Scientist: The target is a winged helix-turn-helix transcriptional regulator from Eubacteriales, or possibly one domain of it, and the binder is an 88-residue minibinder.

Target: MVIIYHLSESHVLRFSELKRKMPQITEANLTKELRTLEAYGLIHWEVYREVPPRVEYSLTSIGTKFIPVLEAFETWALEYEAAQIESQS

Starting design: HNSLSESELARRYAIEMFADIMILYAEEEWEYKVALGVSESESEAVLEETKRLIREGAKVAKSVDALAEVVKEAFKEFYRKMRELLLQ

Co-folded model of the target and the binder:
Amino acid sequence: MVIIYHLSESHVLRFSELKRKMPQITEANLTKELRTLEAYGLIHWEVYREVPPRVEYSLTSIGTKFIPVLEAFETWALEYEAAQIESQS
Amino acid sequence: HNSLSESELARRYAIEMFADIMILYAEEEWEYKVALGVSESESEAVLEETKRLIREGAKVAKSVDALAEVVKEAFKEFYRKMRELLLQ
Repeated sequence: MVIIYHLSESHVLRFSELKRKMPQITEANLTKELRTLEAYGLIHWEVYREVPPRVEYSLTSIGTKFIPVLEAFETWALEYEAAQIESQS
Repeated sequence: HNSLSESELARRYAIEMFADIMILYAEEEWEYKVALGVSESESEAVLEETKRLIREGAKVAKSVDALAEVVKEAFKEFYRKMRELLLQ
């Protein structure tokens, strides 16, 4: 889950900043991911009352604790893919 | 059954959360592979099957560890098929 890594590195990001870091994701899917992560309490979002309103996303303490789980899976996935490439070309 | 113990409810919640997170991850990986050149139209079925396997696994899994094994198997098939589509 790339969103969680970006929030861990930058601490606080806006939607446009996340979209720029993940250019391959659609805005619809980015919105869905953010909503799902927020619904499970892994991220928090804050609305700052200015014109236009500024919305910022950050990890919760539970979201931070989830990072090692995602790192383990991503490490496995990268190693699996590398093995597939070397086995047949 | 609406009388599950608190520990059973917490376990169920963790399984469902992990499944939903892994489904989002599959969607991210799919978008990445399409950006690398995998046909979007030919690969949509691969993504949907991966998501289906994770959802069905979550319904029967008794632990996050059990679901994690189902998820790994689903992703093995996902990566194999996406690679086949990329190379054709």

How does the binder sit?

Colleague: Its first helix runs across the target's Y40, L42, F66 and F73 and reaches M1, V2 and E33. Its third helix lies against the target's F73, W76 and Y80. These structures, like every gain, loss or tie we discuss, are computed rather than measured.

Scientist: Each trial builds on the best design so far. Is Y25L with K76I harmful or helpful?

Colleague: Very harmful, by prediction. Position 25, in the first helix, still touches target F73, and position 76, in the third, still touches target W76 and Y80. Binder E31 and R83 lose nonpolar contacts, but neither substitution can be singled out.

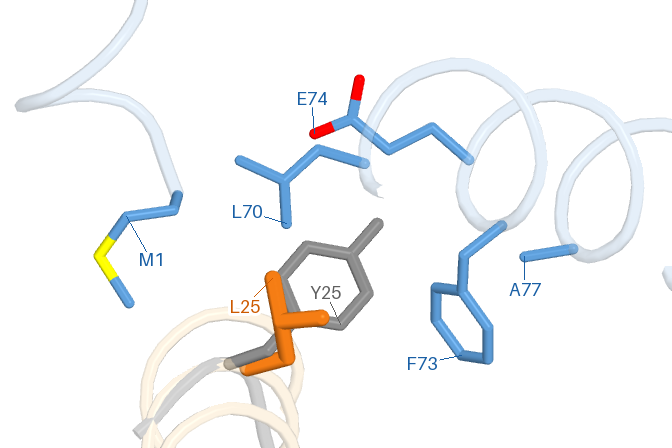
Y25L near target L70, F73 and A77, with the old side chain gray, the new one orange and target residues blue. Only one of the repeated predictions is pictured each time, with dashes for its possible hydrogen bonds; the description keeps to bonds found in a majority of the models.

Scientist: Would swapping in L24V improve our hit?

Colleague: No, it is a predicted setback. In the first helix, leucine spans target M1, K32, E33 and T36. Valine no longer reaches K32, so it is probably too short to fill that space.

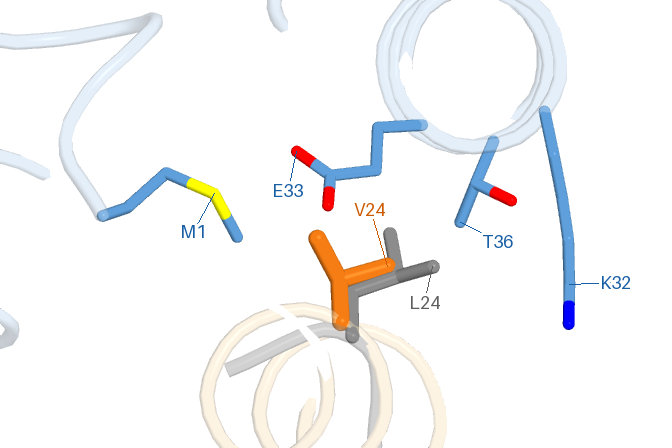
L24V beside target M1, K32, E33 and T36.

Scientist: Briefly, what is the expected effect of M17K with Y25F?

Colleague: Much weaker binding is expected, and no reliable pose emerges. Binder M17 normally rests against target Y40, L42 and F66, and Y25 against target F73. Burying lysine's charge in that greasy patch is a plausible cause, though the pair leaves it unproven.

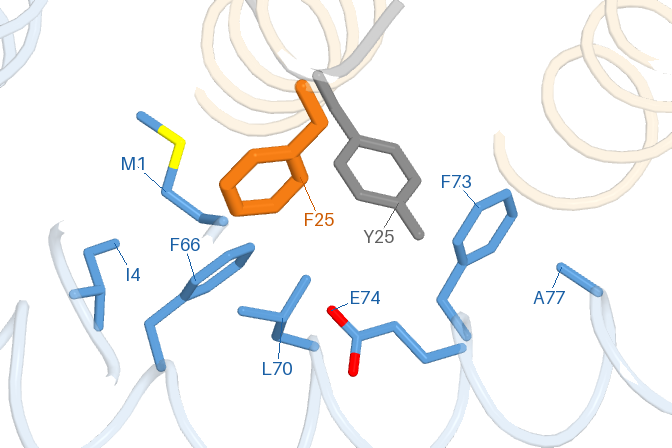
Y25F near target L70, F73 and E74.

Scientist: Does M22V hurt or help?

Colleague: It appears to hurt in the model. This first-helix position touches target F73 either way. Binder Y25 gains target A77 while binder K76 loses target W76, so the shorter, branched side chain may disturb how its neighbors settle.

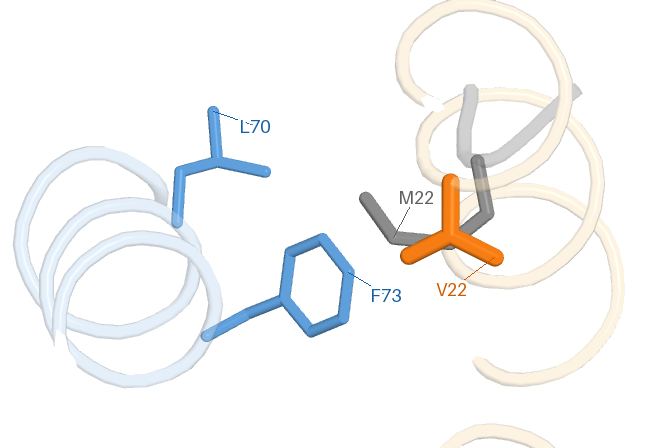
M22V beside target L70 and F73.

Scientist: Would the E28Q variant be an improvement?

Colleague: No, a computed step back. This first-helix glutamate lies against target M1 and E33 and hydrogen-bonds to the backbone of target V2. Glutamine merely rests against V2. The lost bond seems to matter more than relieving the repulsion from E33.

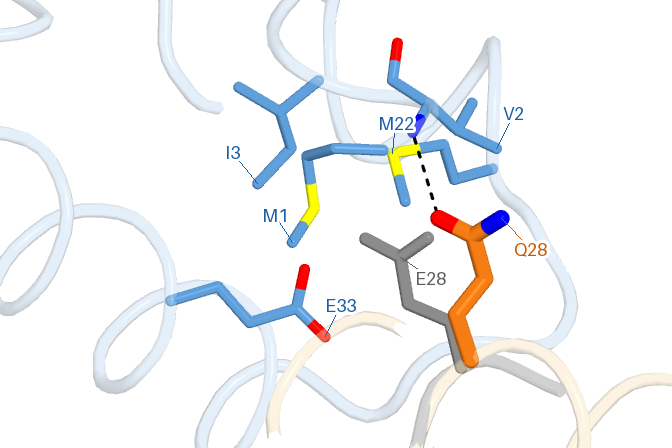
E28Q among target M1, V2 and E33.

Scientist: What should E31L do to binding?

Colleague: It is expected to enhance it. In the first helix, glutamate touches target I25 and hydrogen-bonds to target N29. Leucine keeps only I25, but is probably a better partner for that nonpolar side chain. Binder K51 also stops crowding the like-charged target K32. E31L is carried forward.

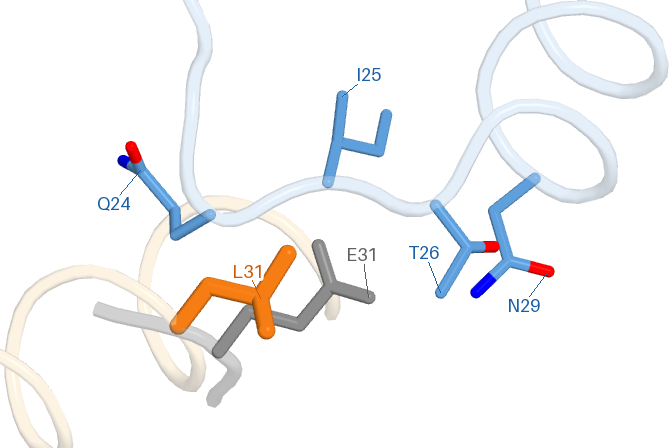
E31L beside target I25 and N29.

Scientist: Is Y13N harmful or helpful?

Colleague: Neither, according to the prediction. The first-helix tyrosine leans on target Y40, while asparagine makes no lasting contact. That ring contact looks dispensable, but with no gain, Y13 stays.

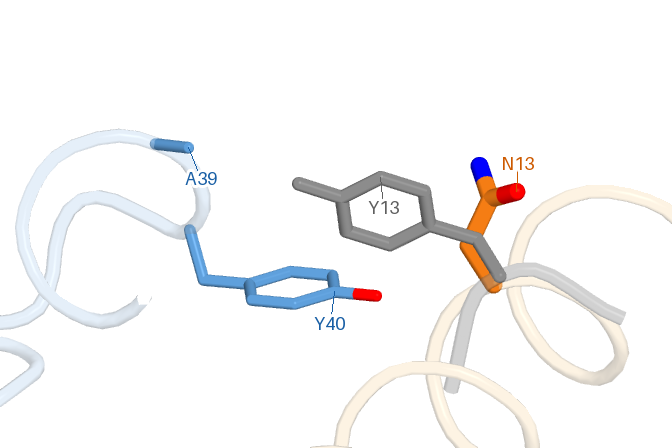
Y13N near target A39 and Y40.

Scientist: Would adopting Y32R with R83L improve our hit?

Colleague: Yes, a predicted improvement. Binder Y32, in the first helix, has no steady partner, whereas arginine forms a salt bridge with target E81. In the third helix, L83 keeps target Q84 and Q88 but gives up arginine's contact with I85 and hydrogen bond to Q88. Binder L87 also gains target Q88. The charge pairing is an appealing explanation, but the substitutions share the credit, and both are kept.

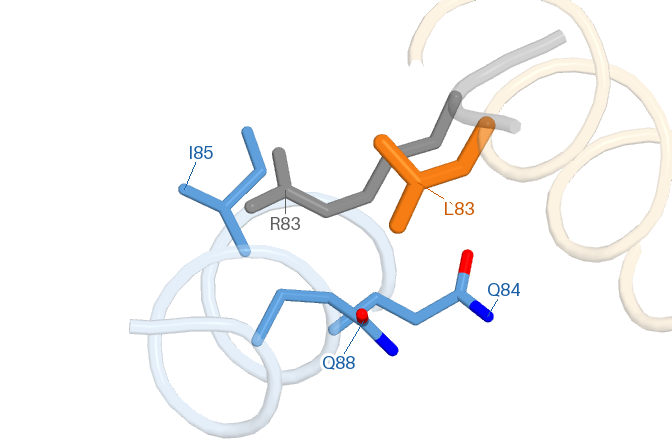
R83L beside target Q84, I85 and Q88.

Scientist: In short, what is expected from Y79F?

Colleague: Essentially no effect on predicted binding. Both rings sit on the third helix against target A77, Y80 and E81, suggesting the hydroxyl adds little. Y79 stays.

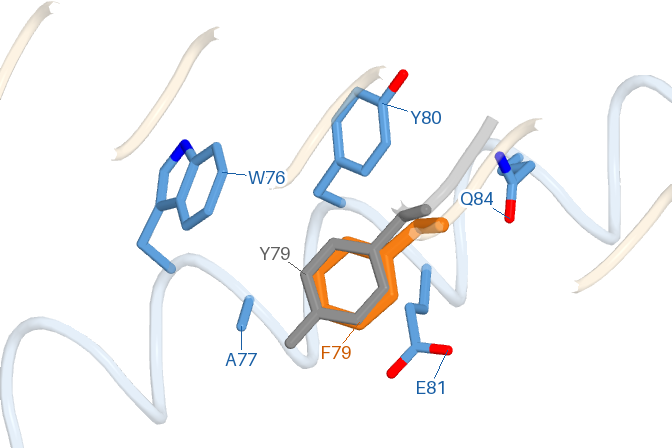
Y79F against target A77, Y80 and E81.

Scientist: Is F18Y a help or a hindrance?

Colleague: A help, the model suggests. In the best design so far, this first-helix phenylalanine only grazes target F66 and V69, while tyrosine settles against V69. Firmer packing may explain the gain, as no new hydrogen bond appears. It is carried forward, although binder I21 loses target M1 and binder R80 loses a hydrogen bond to target Y80.

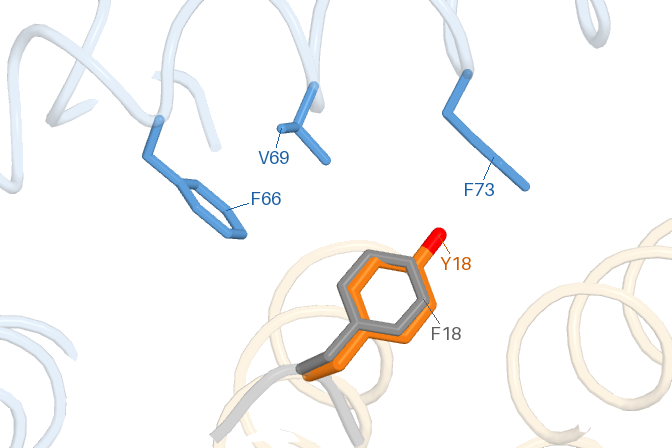
F18Y near target F66, V69 and F73.

Scientist: Would switching to F75Y put us ahead?

Colleague: No, it is predicted to be a lateral move. Either ring on the third helix nestles against target F73 and W76, and the hydroxyl finds no new partner. F75 stays.

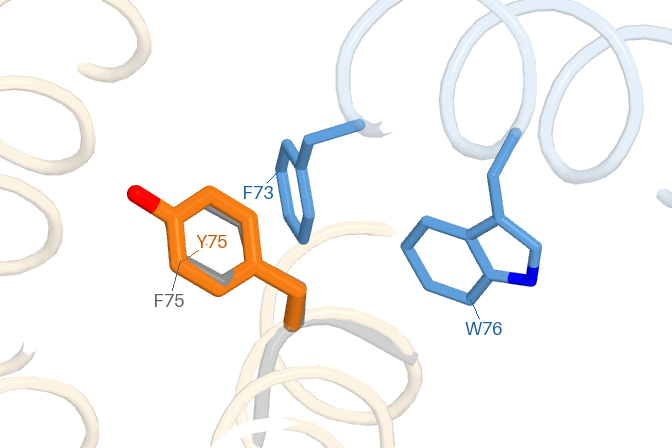
F75Y against target F73 and W76.

Scientist: What is the expected effect of M17Q with L24V?

Colleague: A large drop in predicted binding, with no trustworthy pose. Binder M17 had been covering target Y40 and F66, and L24 target M1, E33 and T36. L24V alone was a smaller setback earlier, so a polar group at 17 probably adds to the damage.

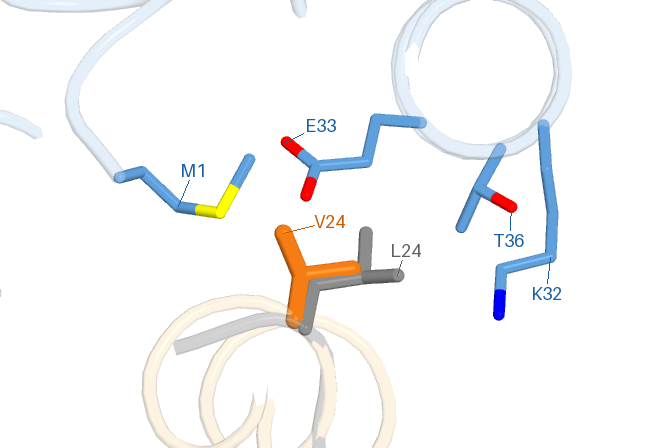
L24V near target M1, K32, E33 and T36, with the variant laid onto the earlier design's pose.

Scientist: Is I21R harmful or helpful?

Colleague: Severely harmful, in the model. This first-helix isoleucine sits against target L42 and F66. Arginine instead touches target L70 and forms a salt bridge with target E74. The pose shifts, and binder D20 loses its hydrogen bond to target Y40. The nonpolar patch apparently rejects a charge, and the new bridge does not compensate.

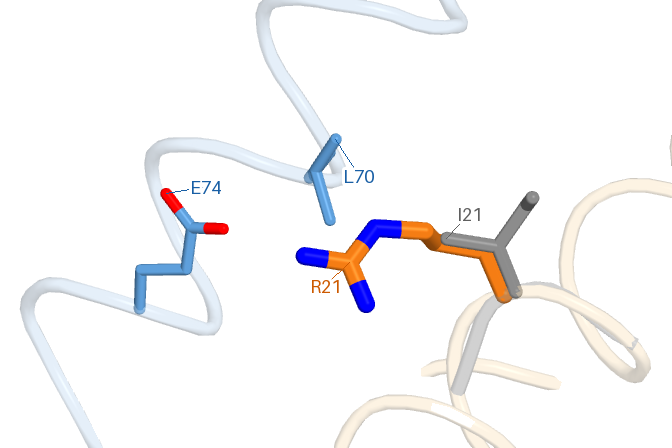
I21R with target L70 and E74, with the old binder laid onto the new pose.

Scientist: Would Y13G with F75L improve on the best design so far?

Colleague: No, it is a major predicted setback. Glycine loses target Y40, while leucine still touches target F73 and W76. Asparagine lost Y40 without penalty, so that alone is an unlikely cause. Glycine may loosen the helix, or leucine may fit the aromatic surface less well.

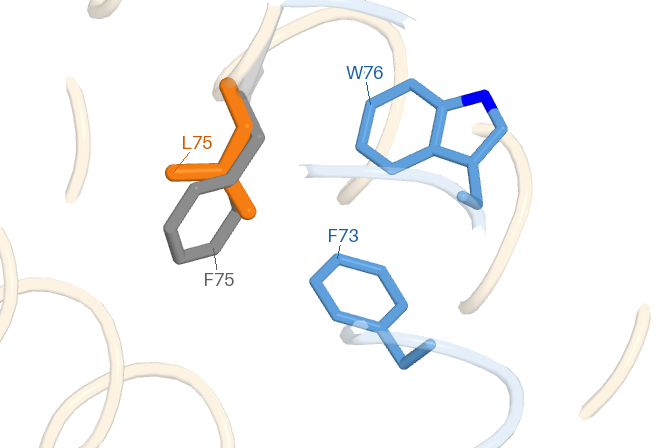
F75L against target F73 and W76.

Scientist: Briefly, what should E28V do?

Colleague: It is expected to diminish binding sharply. Valine loses the hydrogen bond to the target's V2 backbone and only brushes target M22, Q24, I25 and E33. It seems to lack both the reach and the polar tip this site needs.

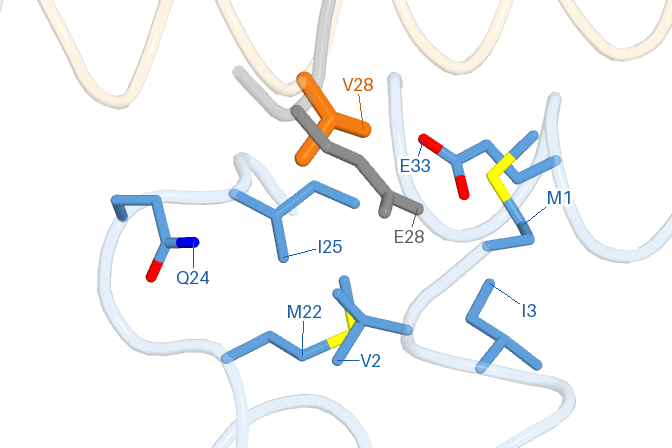
E28V among target V2, M22, I25 and E33.

Scientist: Does Y18A help or harm?

Colleague: The predicted harm is large. Tyrosine rests on target V69, whereas alanine holds no steady contact. Removing the ring probably leaves a gap at the interface.

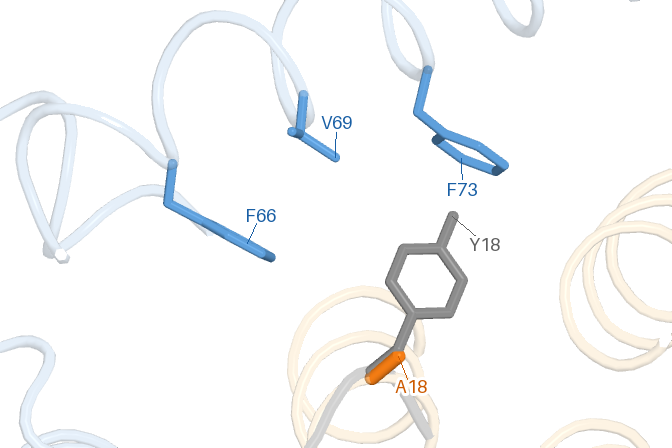
Y18A near target F66, V69 and F73.

Scientist: Would E28M be an upgrade?

Colleague: No, a modelled setback. Methionine lies against target V2, M22, I25 and E33, which may be why it fares less badly than valine. Like valine and glutamine, however, it lacks the bond to the V2 backbone.

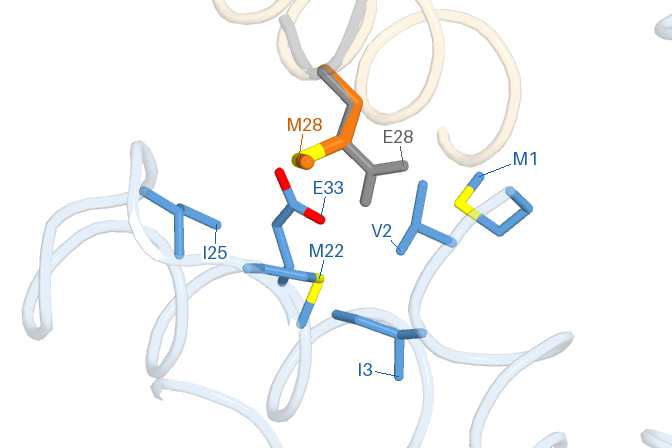
E28M among target V2, M22, I25 and E33.

Scientist: What effect is expected from Y25F with E28D?

Colleague: Binding is expected to weaken. Phenylalanine keeps target F73 and adds E74. Aspartate retains the repulsion from target E33 but loses glutamate's packing and backbone bond, presumably by being a carbon shorter. That fits the other substitutions at 28, though Y25F may contribute.

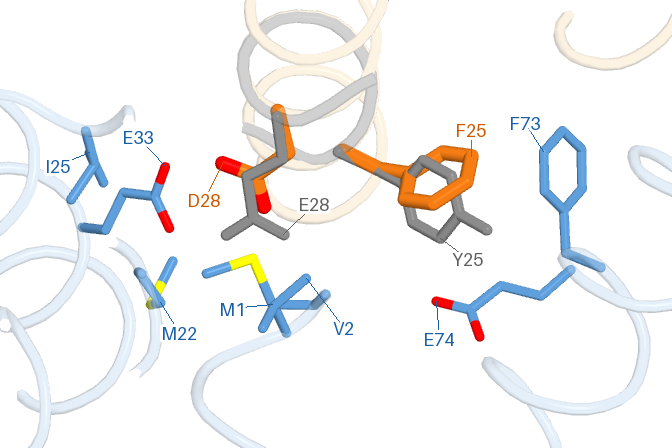
E28D and Y25F near target V2, E33, F73 and E74.

Scientist: Is L24H with K72L harmful or helpful?

Colleague: Strongly harmful, by prediction. Histidine keeps target E33 and T36 but loses M1, while position 72, in the third helix, touches target W76 either way. Binder M17 also loses target F66, and binder E28 stops packing against target V2 and E33. Histidine may unsettle the first helix's fit, but the two effects cannot be separated.

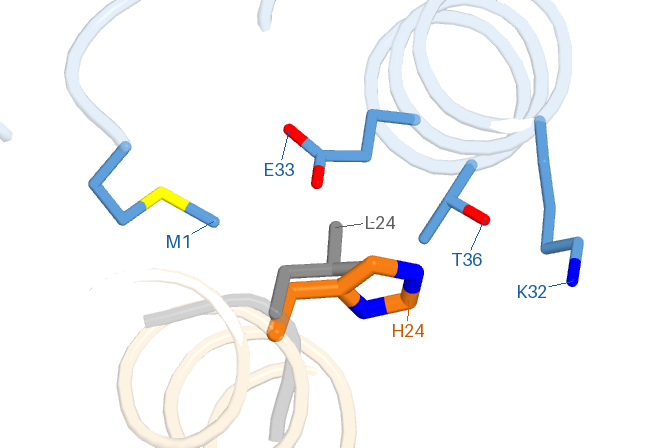
L24H beside target M1, K32, E33 and T36.

Scientist: Which design is best overall?

Colleague: The one carrying F18Y, E31L, Y32R and R83L. It is predicted to bind far better than the start, with a confidently modelled interface.

Final design: HNSLSESELARRYAIEMYADIMILYAEEEWLRKVALGVSESESEAVLEETKRLIREGAKVAKSVDALAEVVKEAFKEFYRKMLELLLQ

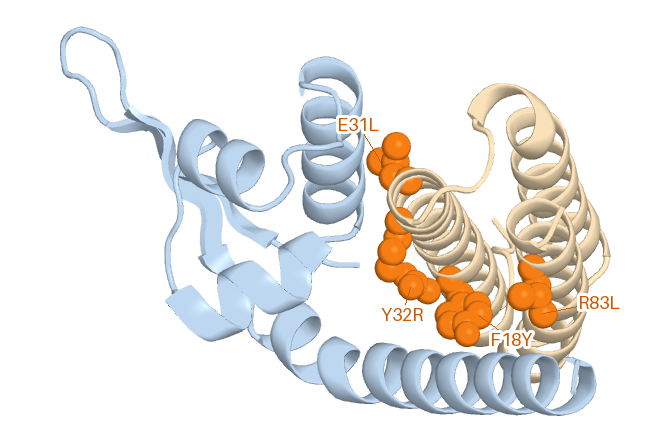
The whole final complex, with the target pale blue, the binder pale orange and side chains that differ from the start as orange spheres.

Scientist: So what does this target want from a binder?

Colleague: The predictions favor a nonpolar face along the first helix: M17 and I21 against the target's Y40, L42 and F66 patch, tyrosine at 18 on target V69, M22 on target F73, and leucines at 24 and 31 against target M1 and I25, respectively. At 28 they favor glutamate, which alone among the side chains tried bonds to the target's V2 backbone. Arginine at 32, facing target E81, is favored together with leucine at 83.

On the third helix, either phenylalanine or tyrosine serves at 75 and 79, against the target's F73, W76 and Y80 surface, and binder position 13 tolerates asparagine. The predictions argue against a charge at 21, smaller side chains at 18, 22 or 24, and replacing E28. Polar residues at 17 also look risky, though that evidence comes only from paired substitutions.